Researcher: The target is a domain from a Gimesia protein annotated as the CAI-1 autoinducer sensor kinase/phosphatase CqsS, and the binder is a 69-residue minibinder.

Target: MNLAFIEGRIVGNHTILIADDDEDLTELLAKRCQSLGLQVDTASDATTALRKINKIRHDLVILDVDMPDAGGGLIVRQMMNADVQLASIPTIILTGRSDERTIRRCHDSCSYYVAKCPDVWPRIEPLLSEILSCNV

Starting binder: QLTEEEKEALKKAAQQAIEEIAERKGLSEETLKSLKELLDIFFEMMKKNSGDFLKALVNFIKAILKEYQ

Structure prediction before any mutation:
């Protein structure tokens, strides 16, 4: 166990959802988030993601826009916006390109857009820390 | 406020709309099944909401149309 807990490791019993059909990426991100002390749920499609979001509250969602079936991650965010309790959940939206049309589809203050790259973790980790208020 | 019967009728109408979208756009049976599952989840989410149920449903259908245009 590293000393990140003393130096800004995420504190508390936070549960996040990672929704992406890329199993290798999902596994890597889950291990990274777990090393920060987060509990992690995963989903490989929009239907599974929404069932989990509706079943228990998650403190943050990492959401790939390019998931298969039924419009991918943007439909997930739009359906969350239809429920007052789910609309406030912060969401990190992963996109394979800086597609301005995709970004415009999900206009709300709780969404954070991150361009996918070979090593995406350095882009995600600061957002997790800021959003979850994890510093001691 | 919508009655349970009115909500059920709206669900069936939304199912028909999704089927018409799938036929018009040539969506696979697998995609159609996924859209129907999303609609089921939507109605479960909105079950406890008495607010703007119709607006939320229209926005869901619009999102489907936009995604598959």
């Amino acid at each position: 166990m590293n000393l990140a807990f003393i130096e800004g490791r995420i504190v508390g019993n936070h549960t996040i959802l990672i929704a992406d059909d890329d199993e290798d990426l999902t596994e890597l991100l889950a291990k990274r988030c777990q090393s920060l002390g987060l509990q992690v749920d995963t989903a490989s499609d929009a239907t599974t993601a929404l069932r989990k979001i509706n079943k228990i509250r998650h403190d943050l969602v990492i959401l790939d826009v390019d998931m298969p079936d039924a419009g991918g991650g943007l439909i997930v965010r739009q359906m969350m916006n239809a429920d007052v309790q789910l609309a406030s959940i912060p969401t990190i939206i992963l996109t394979g390109r800086s597609d301005e049309r995709t970004i415009r589809r999900c206009h709300d203050s709780c969404s954070y857009y991150v361009a996918k790259c070979p090593d995406v973790w350095p882009r995600i980790e600061p957002l997790l820390s800021e959003i979850l208020s994890c510093n001691v | 406020q919508l009655t349970e019967e009115e909500k059920e009728a709206l669900k069936k109408a939304a199912q028909q709309a999704i089927e018409e979208i799938a036929e018009r756009k040539g969506l696979s049976e697998e995609t159609l099944k996924s859209l129907k599952e999303l609609l089921d989840i939507f109605f479960e989410m909105m079950k406890k909401n008495s607010g703007d149920f119709l607006k939320a449903l229209v926005n869901f259908i619009k999102a489907i149309l936009k995604e598959y245009q």

Where do they meet?

Modeller: Binder helices 2 and 3 cover a largely nonpolar patch formed by the target's A46, T47, L50, I75, M79 and A82 and its loop at A70 and G71, with R51, N54 and R105 as polar neighbours. All structures and outcomes here are computed rather than measured, with each substitution's effect inferred from a prediction of the interface.

Researcher: What happens with S34G and L35E in binder helix 2?

Modeller: Predicted affinity falls. Both original residues rest on the target's A70, and the mutant cannot be placed reliably. Glycine may loosen the helix, and glutamate is a poor partner for a methyl group, but their effects cannot be separated.

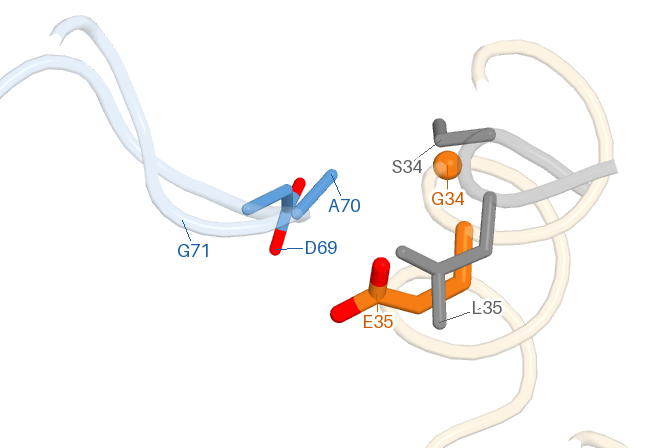
S34G and L35E near the target's D69, A70 and G71, with old side chains in gray, new ones in orange and target residues in blue. Here and below, any dashes link polar atoms that lie close in one sampled model; the text counts only contacts that most of the models share.

Researcher: And I41Q and M45W in helix 2, with A63L in helix 3?

Modeller: A large predicted loss. In the incumbent, our best design so far, I41 lies against the target's T47, L50 and R51, M45 meets N54 and M79, and A63 grazes I75 and Q78. The mutant has no dependable pose. Added polarity at 41 or bulk at 45 and 63 could be responsible.

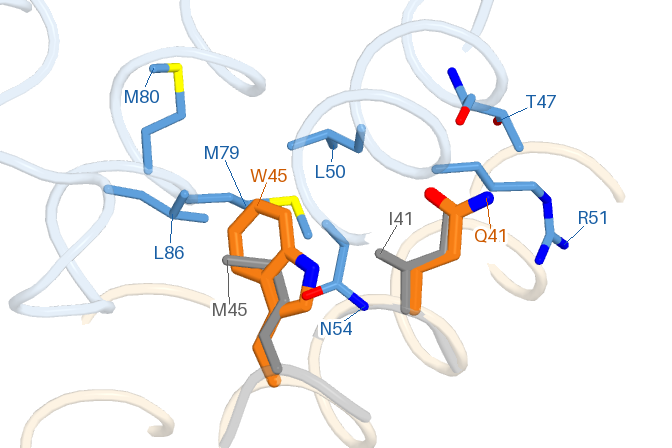
M45W and I41Q, laid onto the earlier design's pose, near the target's T47, L50, R51, N54 and M79.

Researcher: How about I41V alone?

Modeller: Predicted affinity is essentially unchanged, so the incumbent stays. Valine, one carbon smaller, keeps the target's L50 and R51 but gives up T47, as does binder E37. Binder F42 and M45 pick up A82 and L86, perhaps compensating.

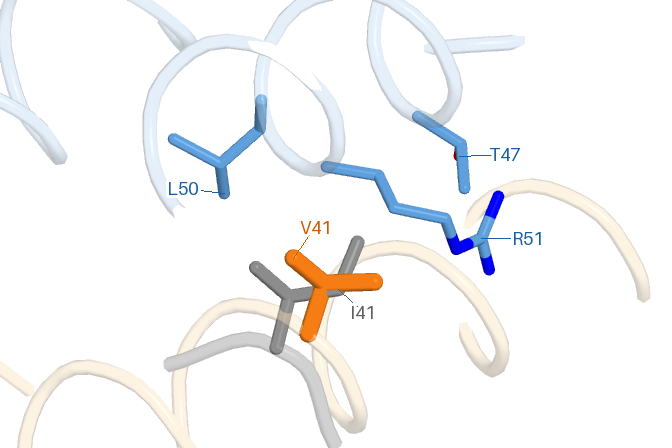
I41V beside the target's T47, L50 and R51.

Researcher: What do K12Q and Y68F do?

Modeller: They leave predicted affinity about level and are not kept. Position 12, in helix 1, makes no lasting target contact either way. Y68, ending helix 3, hydrogen-bonds to the backbone of the target's A70 and G71, whereas phenylalanine lacks the hydroxyl and only brushes A70. Those bonds seem dispensable here.

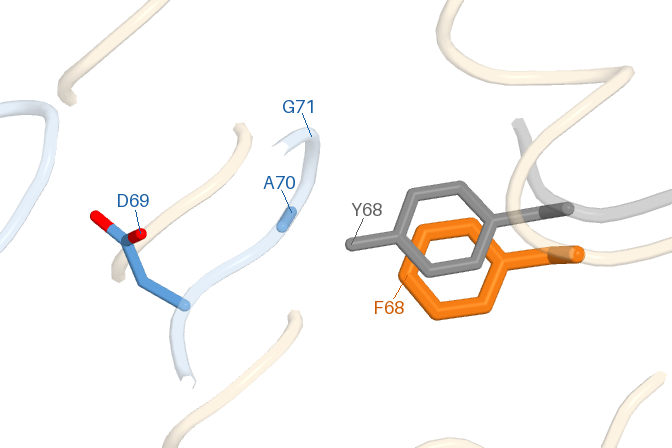
Y68F beside the target's D69, A70 and G71.

Researcher: Suppose we combine I41M, F42Y and A56T.

Modeller: Predicted affinity decreases, and the binder's placement becomes uncertain. Flexible methionine replaces the branched side chain on the target's L50. The other two add hydroxyls where F42 skims M79 and A82, and helix 3's A56 skims A82. Any of these might suit that nonpolar surface poorly.

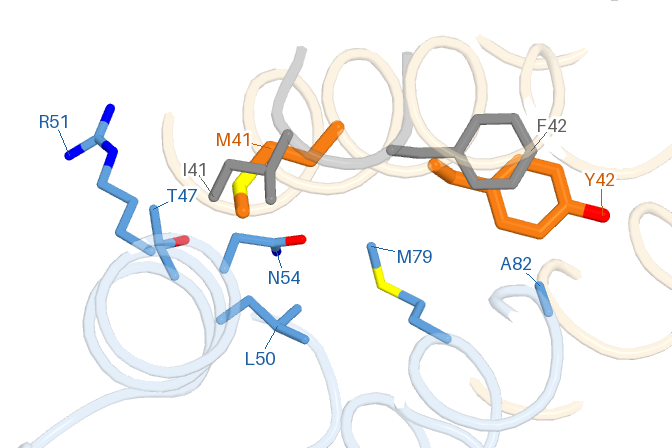
I41M and F42Y near the target's T47, L50, R51, M79 and A82.

Researcher: What about L38F, A56F and E67Q?

Modeller: The result is a predicted loss, without a trustworthy pose. Helix 2's L38 normally nestles against the target's A46, A70 and M79, while helix 3's E67 touches G71 and I75 and forms a salt bridge with R105. Two new rings may crowd the interface, and glutamine removes the bridging charge.

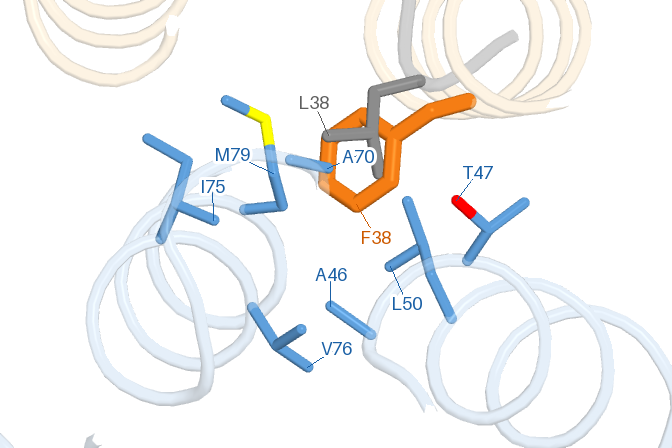
L38F among the target's A46, T47, L50, A70, I75 and M79.

Researcher: And G51S, in the binder's loop between helices 2 and 3?

Modeller: Predicted affinity falls. Neither residue holds a target contact. Elsewhere, binder M45 loses the target's M79 and F42 gains A82. Serine may alter the loop's shape, but the contacts offer no clear explanation.

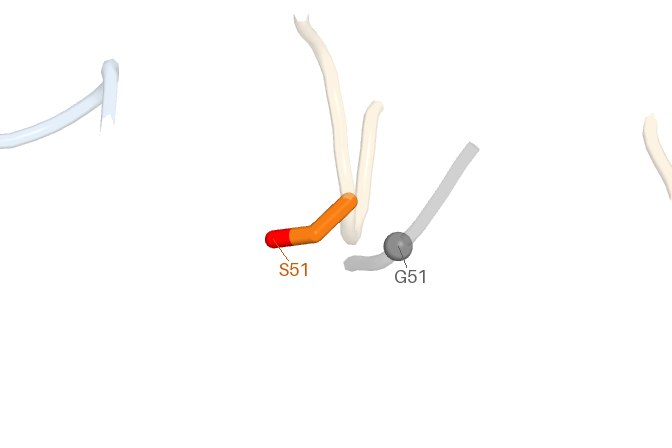
G51S, with no target residue close enough to be drawn.

Researcher: What if I41V is paired with K66E in helix 3?

Modeller: Predicted affinity rises, making this mutant the incumbent. K66 only grazes the target's R105, a like charge, whereas E66 forms a salt bridge with it. V41 holds L50 and R51, and binder L38, F42 and M45 add contacts with L50, A82 and L86. Since I41V alone is neutral, the charge reversal is the likely source.

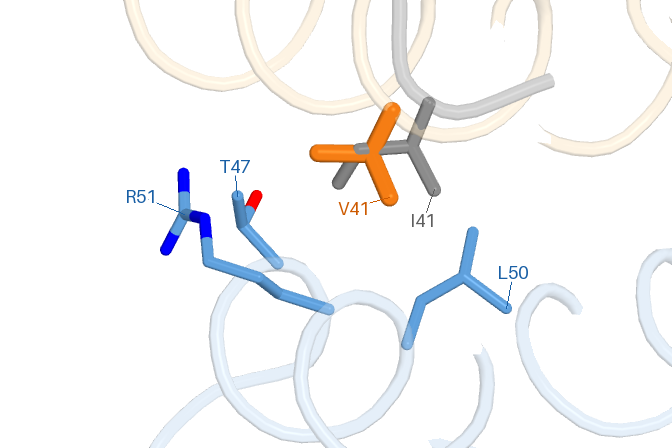
I41V against the target's T47, L50 and R51.

Researcher: From there, what does V41K do?

Modeller: Predicted affinity decreases sharply. Valine's contacts with the target's L50 and R51 give way to an unresolved pose. Lysine would bring positive charge beside a leucine and an arginine, which probably suits neither.

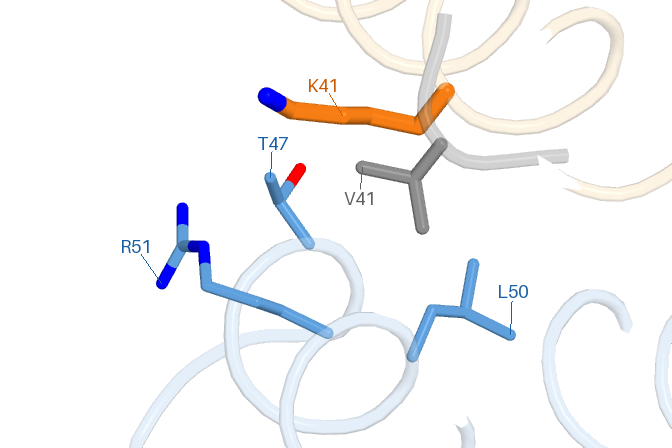
V41K beside the target's T47, L50 and R51.

Researcher: And M45F?

Modeller: It brings a large predicted loss. Phenylalanine keeps methionine's contacts with the target's N54, M79 and L86 and adds L50. Among other rearrangements, however, binder L38 loses L50, F42 loses A82 and Y68 loses its hydrogen bond to G71. A rigid ring may disturb the fit where methionine can bend.

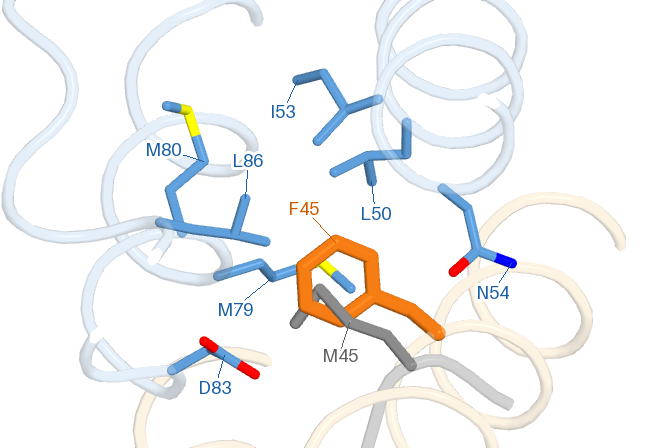
M45F among the target's L50, N54, M79 and L86.

Researcher: How does N59V in helix 3 fare?

Modeller: It gives a predicted gain and joins the incumbent. Asparagine has no persistent target contact, while valine lightly touches the target's Q78 and M79. Binder Y68 also gains a hydrogen bond to D69's backbone. Valine plausibly extends the nonpolar face, though such light contact is only a partial explanation.

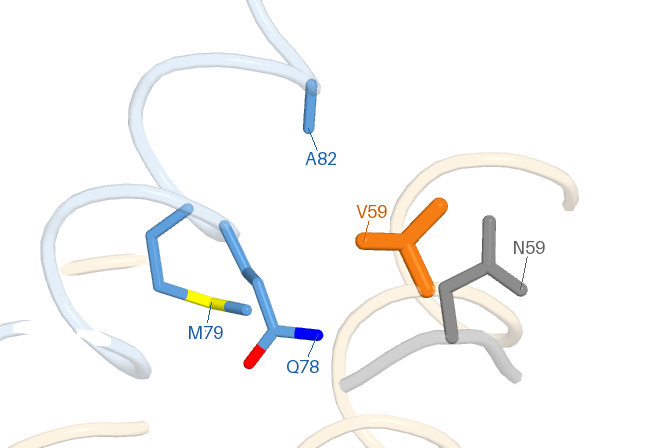
N59V near the target's Q78, M79 and A82.

Researcher: What about S34A?

Modeller: There is no appreciable predicted change, so serine stays. It touches the target's D69 and A70, while alanine retains only A70. The hydroxyl apparently contributes little.

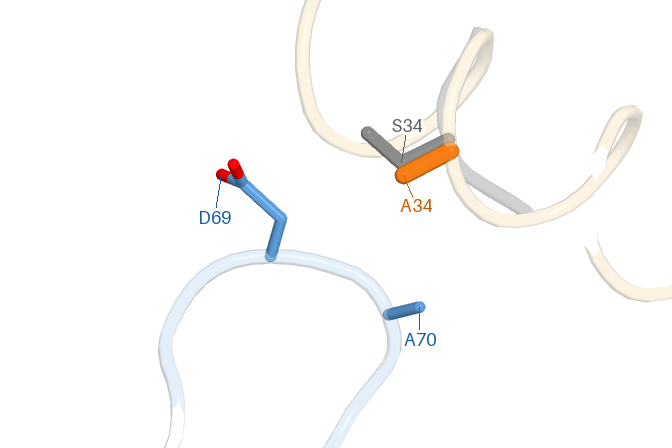
S34A beside the target's D69 and A70.

Researcher: And L35Q with L38F?

Modeller: Predicted affinity falls. Polar Q35 only brushes the target's D69 and A70, where leucine sits firmly on A70. F38 keeps A46 and L50 but trades A70 for T47 and I75. The binder shifts, gaining contacts around its own loop while S34 and F42 lose theirs. Either substitution could loosen the hold on A70.

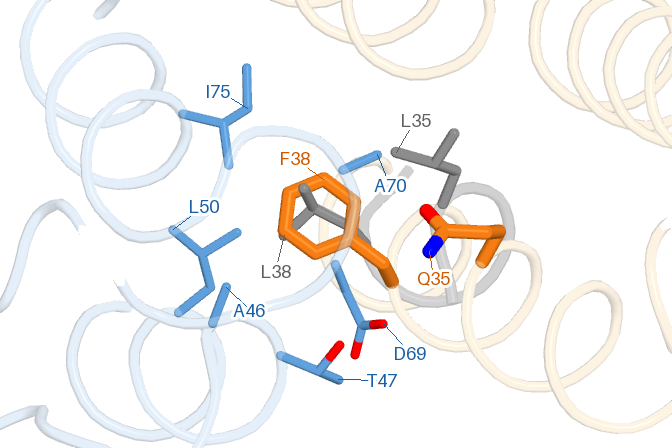
L38F and L35Q near the target's A46, T47, L50, D69, A70 and I75.

Researcher: What comes of E37L, L38Y and K48Q?

Modeller: A steep decrease in predicted affinity, despite new contacts. L37 settles onto the target's T47, and Q48, late in helix 2, hydrogen-bonds to N54, both firming up faint contacts. Y38 hydrogen-bonds to D69 and A70's backbone but loses leucine's L50 contact, and binder F42 leaves L50 and A82. The new bonds may not repay the disturbed packing.

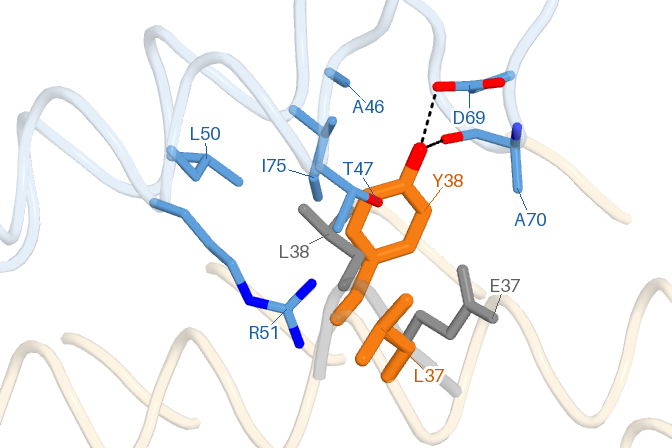
L38Y and E37L near the target's A46, T47, L50, D69, A70 and I75.

Researcher: How about E37R, E66A and Y68H?

Modeller: Together they produce a predicted loss. Position 37 only skims the target's T47 either way. Alanine removes E66's salt bridge to R105, and histidine merely grazes G71, losing tyrosine's hydrogen bonds to the D69 and G71 backbone. The missing bridge is a plausible cause, though it is not isolated.

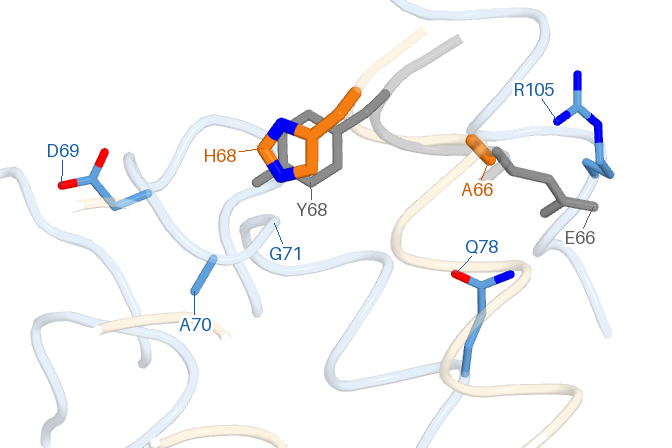
Y68H and E66A near the target's D69, A70, G71 and R105.

Researcher: What does L38N do by itself?

Modeller: Predicted affinity falls a long way. Leucine's contacts with the target's A46, L50 and A70 are replaced by no credible pose. Asparagine is similar in shape but polar, suggesting that this pocket needs a hydrophobic occupant.

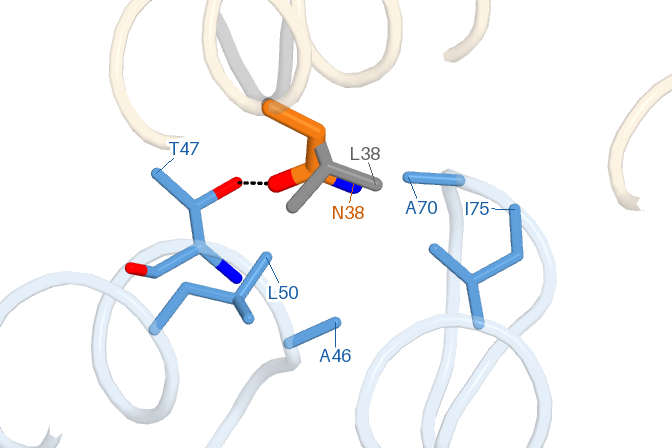
L38N among the target's A46, T47, L50, A70 and I75.

Researcher: And F42A, G51S and A56G together?

Modeller: Predicted affinity increases, and all three enter the incumbent. F42 lies on the target's L50, M79 and A82, whereas alanine just touches M79. G56 skims M79 as well as A82, and S51 still has no stable contact. Binder M45 gains M79, and L38 trades L50 for T47 and I75. Less bulk may let the helices seat better, but no single substitution can take credit, and G51S alone is a predicted loss in the starting design.

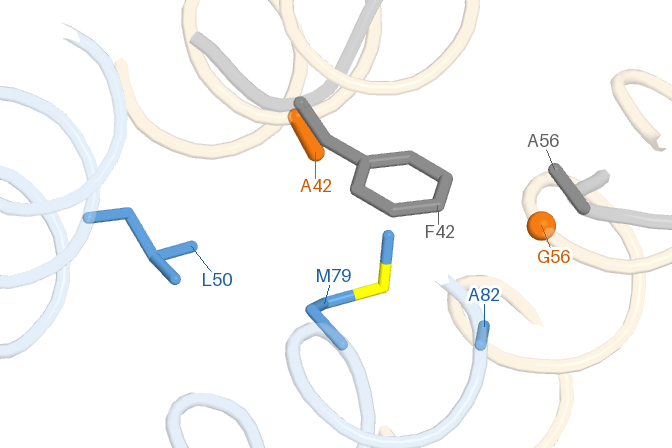
F42A and A56G near the target's L50, M79 and A82.

Researcher: Which design is best overall?

Modeller: That mutant, carrying I41V, F42A, G51S, A56G, N59V and K66E. Its modelled interface is confident, and its predicted affinity is far above the starting design's.

Final binder: QLTEEEKEALKKAAQQAIEEIAERKGLSEETLKSLKELLDVAFEMMKKNSSDFLKGLVVFIKAILEEYQ

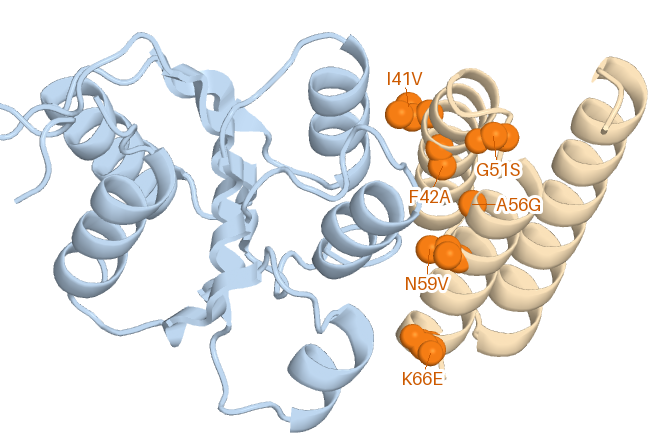
The final complex, with the target in pale blue, the binder in pale orange and side chains that differ from the start as orange spheres.

Researcher: So what does this target want from a binder?

Modeller: The predictions favor a nonpolar face of moderately sized side chains. On helix 2, that means leucine at 38 against the target's A46, T47 and I75, valine or isoleucine at 41 over L50 and R51, and methionine at 45 across L50, N54 and M79, with L35 resting on A70. On helix 3, V59 covers Q78 and A82, while F60, A63 and I64 gather around I75. Glutamate at 66 complements the target's R105. Small residues at 42 and 56 are favored as a set with S51, while S34's and Y68's hydroxyls appear optional.

The predictions argue against asparagine at 38, lysine at 41 and phenylalanine at 45. Every mutant with an aromatic ring at 38 also shows a predicted loss, though always alongside other substitutions. Extra contacts and hydrogen bonds do not by themselves bring a predicted gain, so preserve the central nonpolar fit first.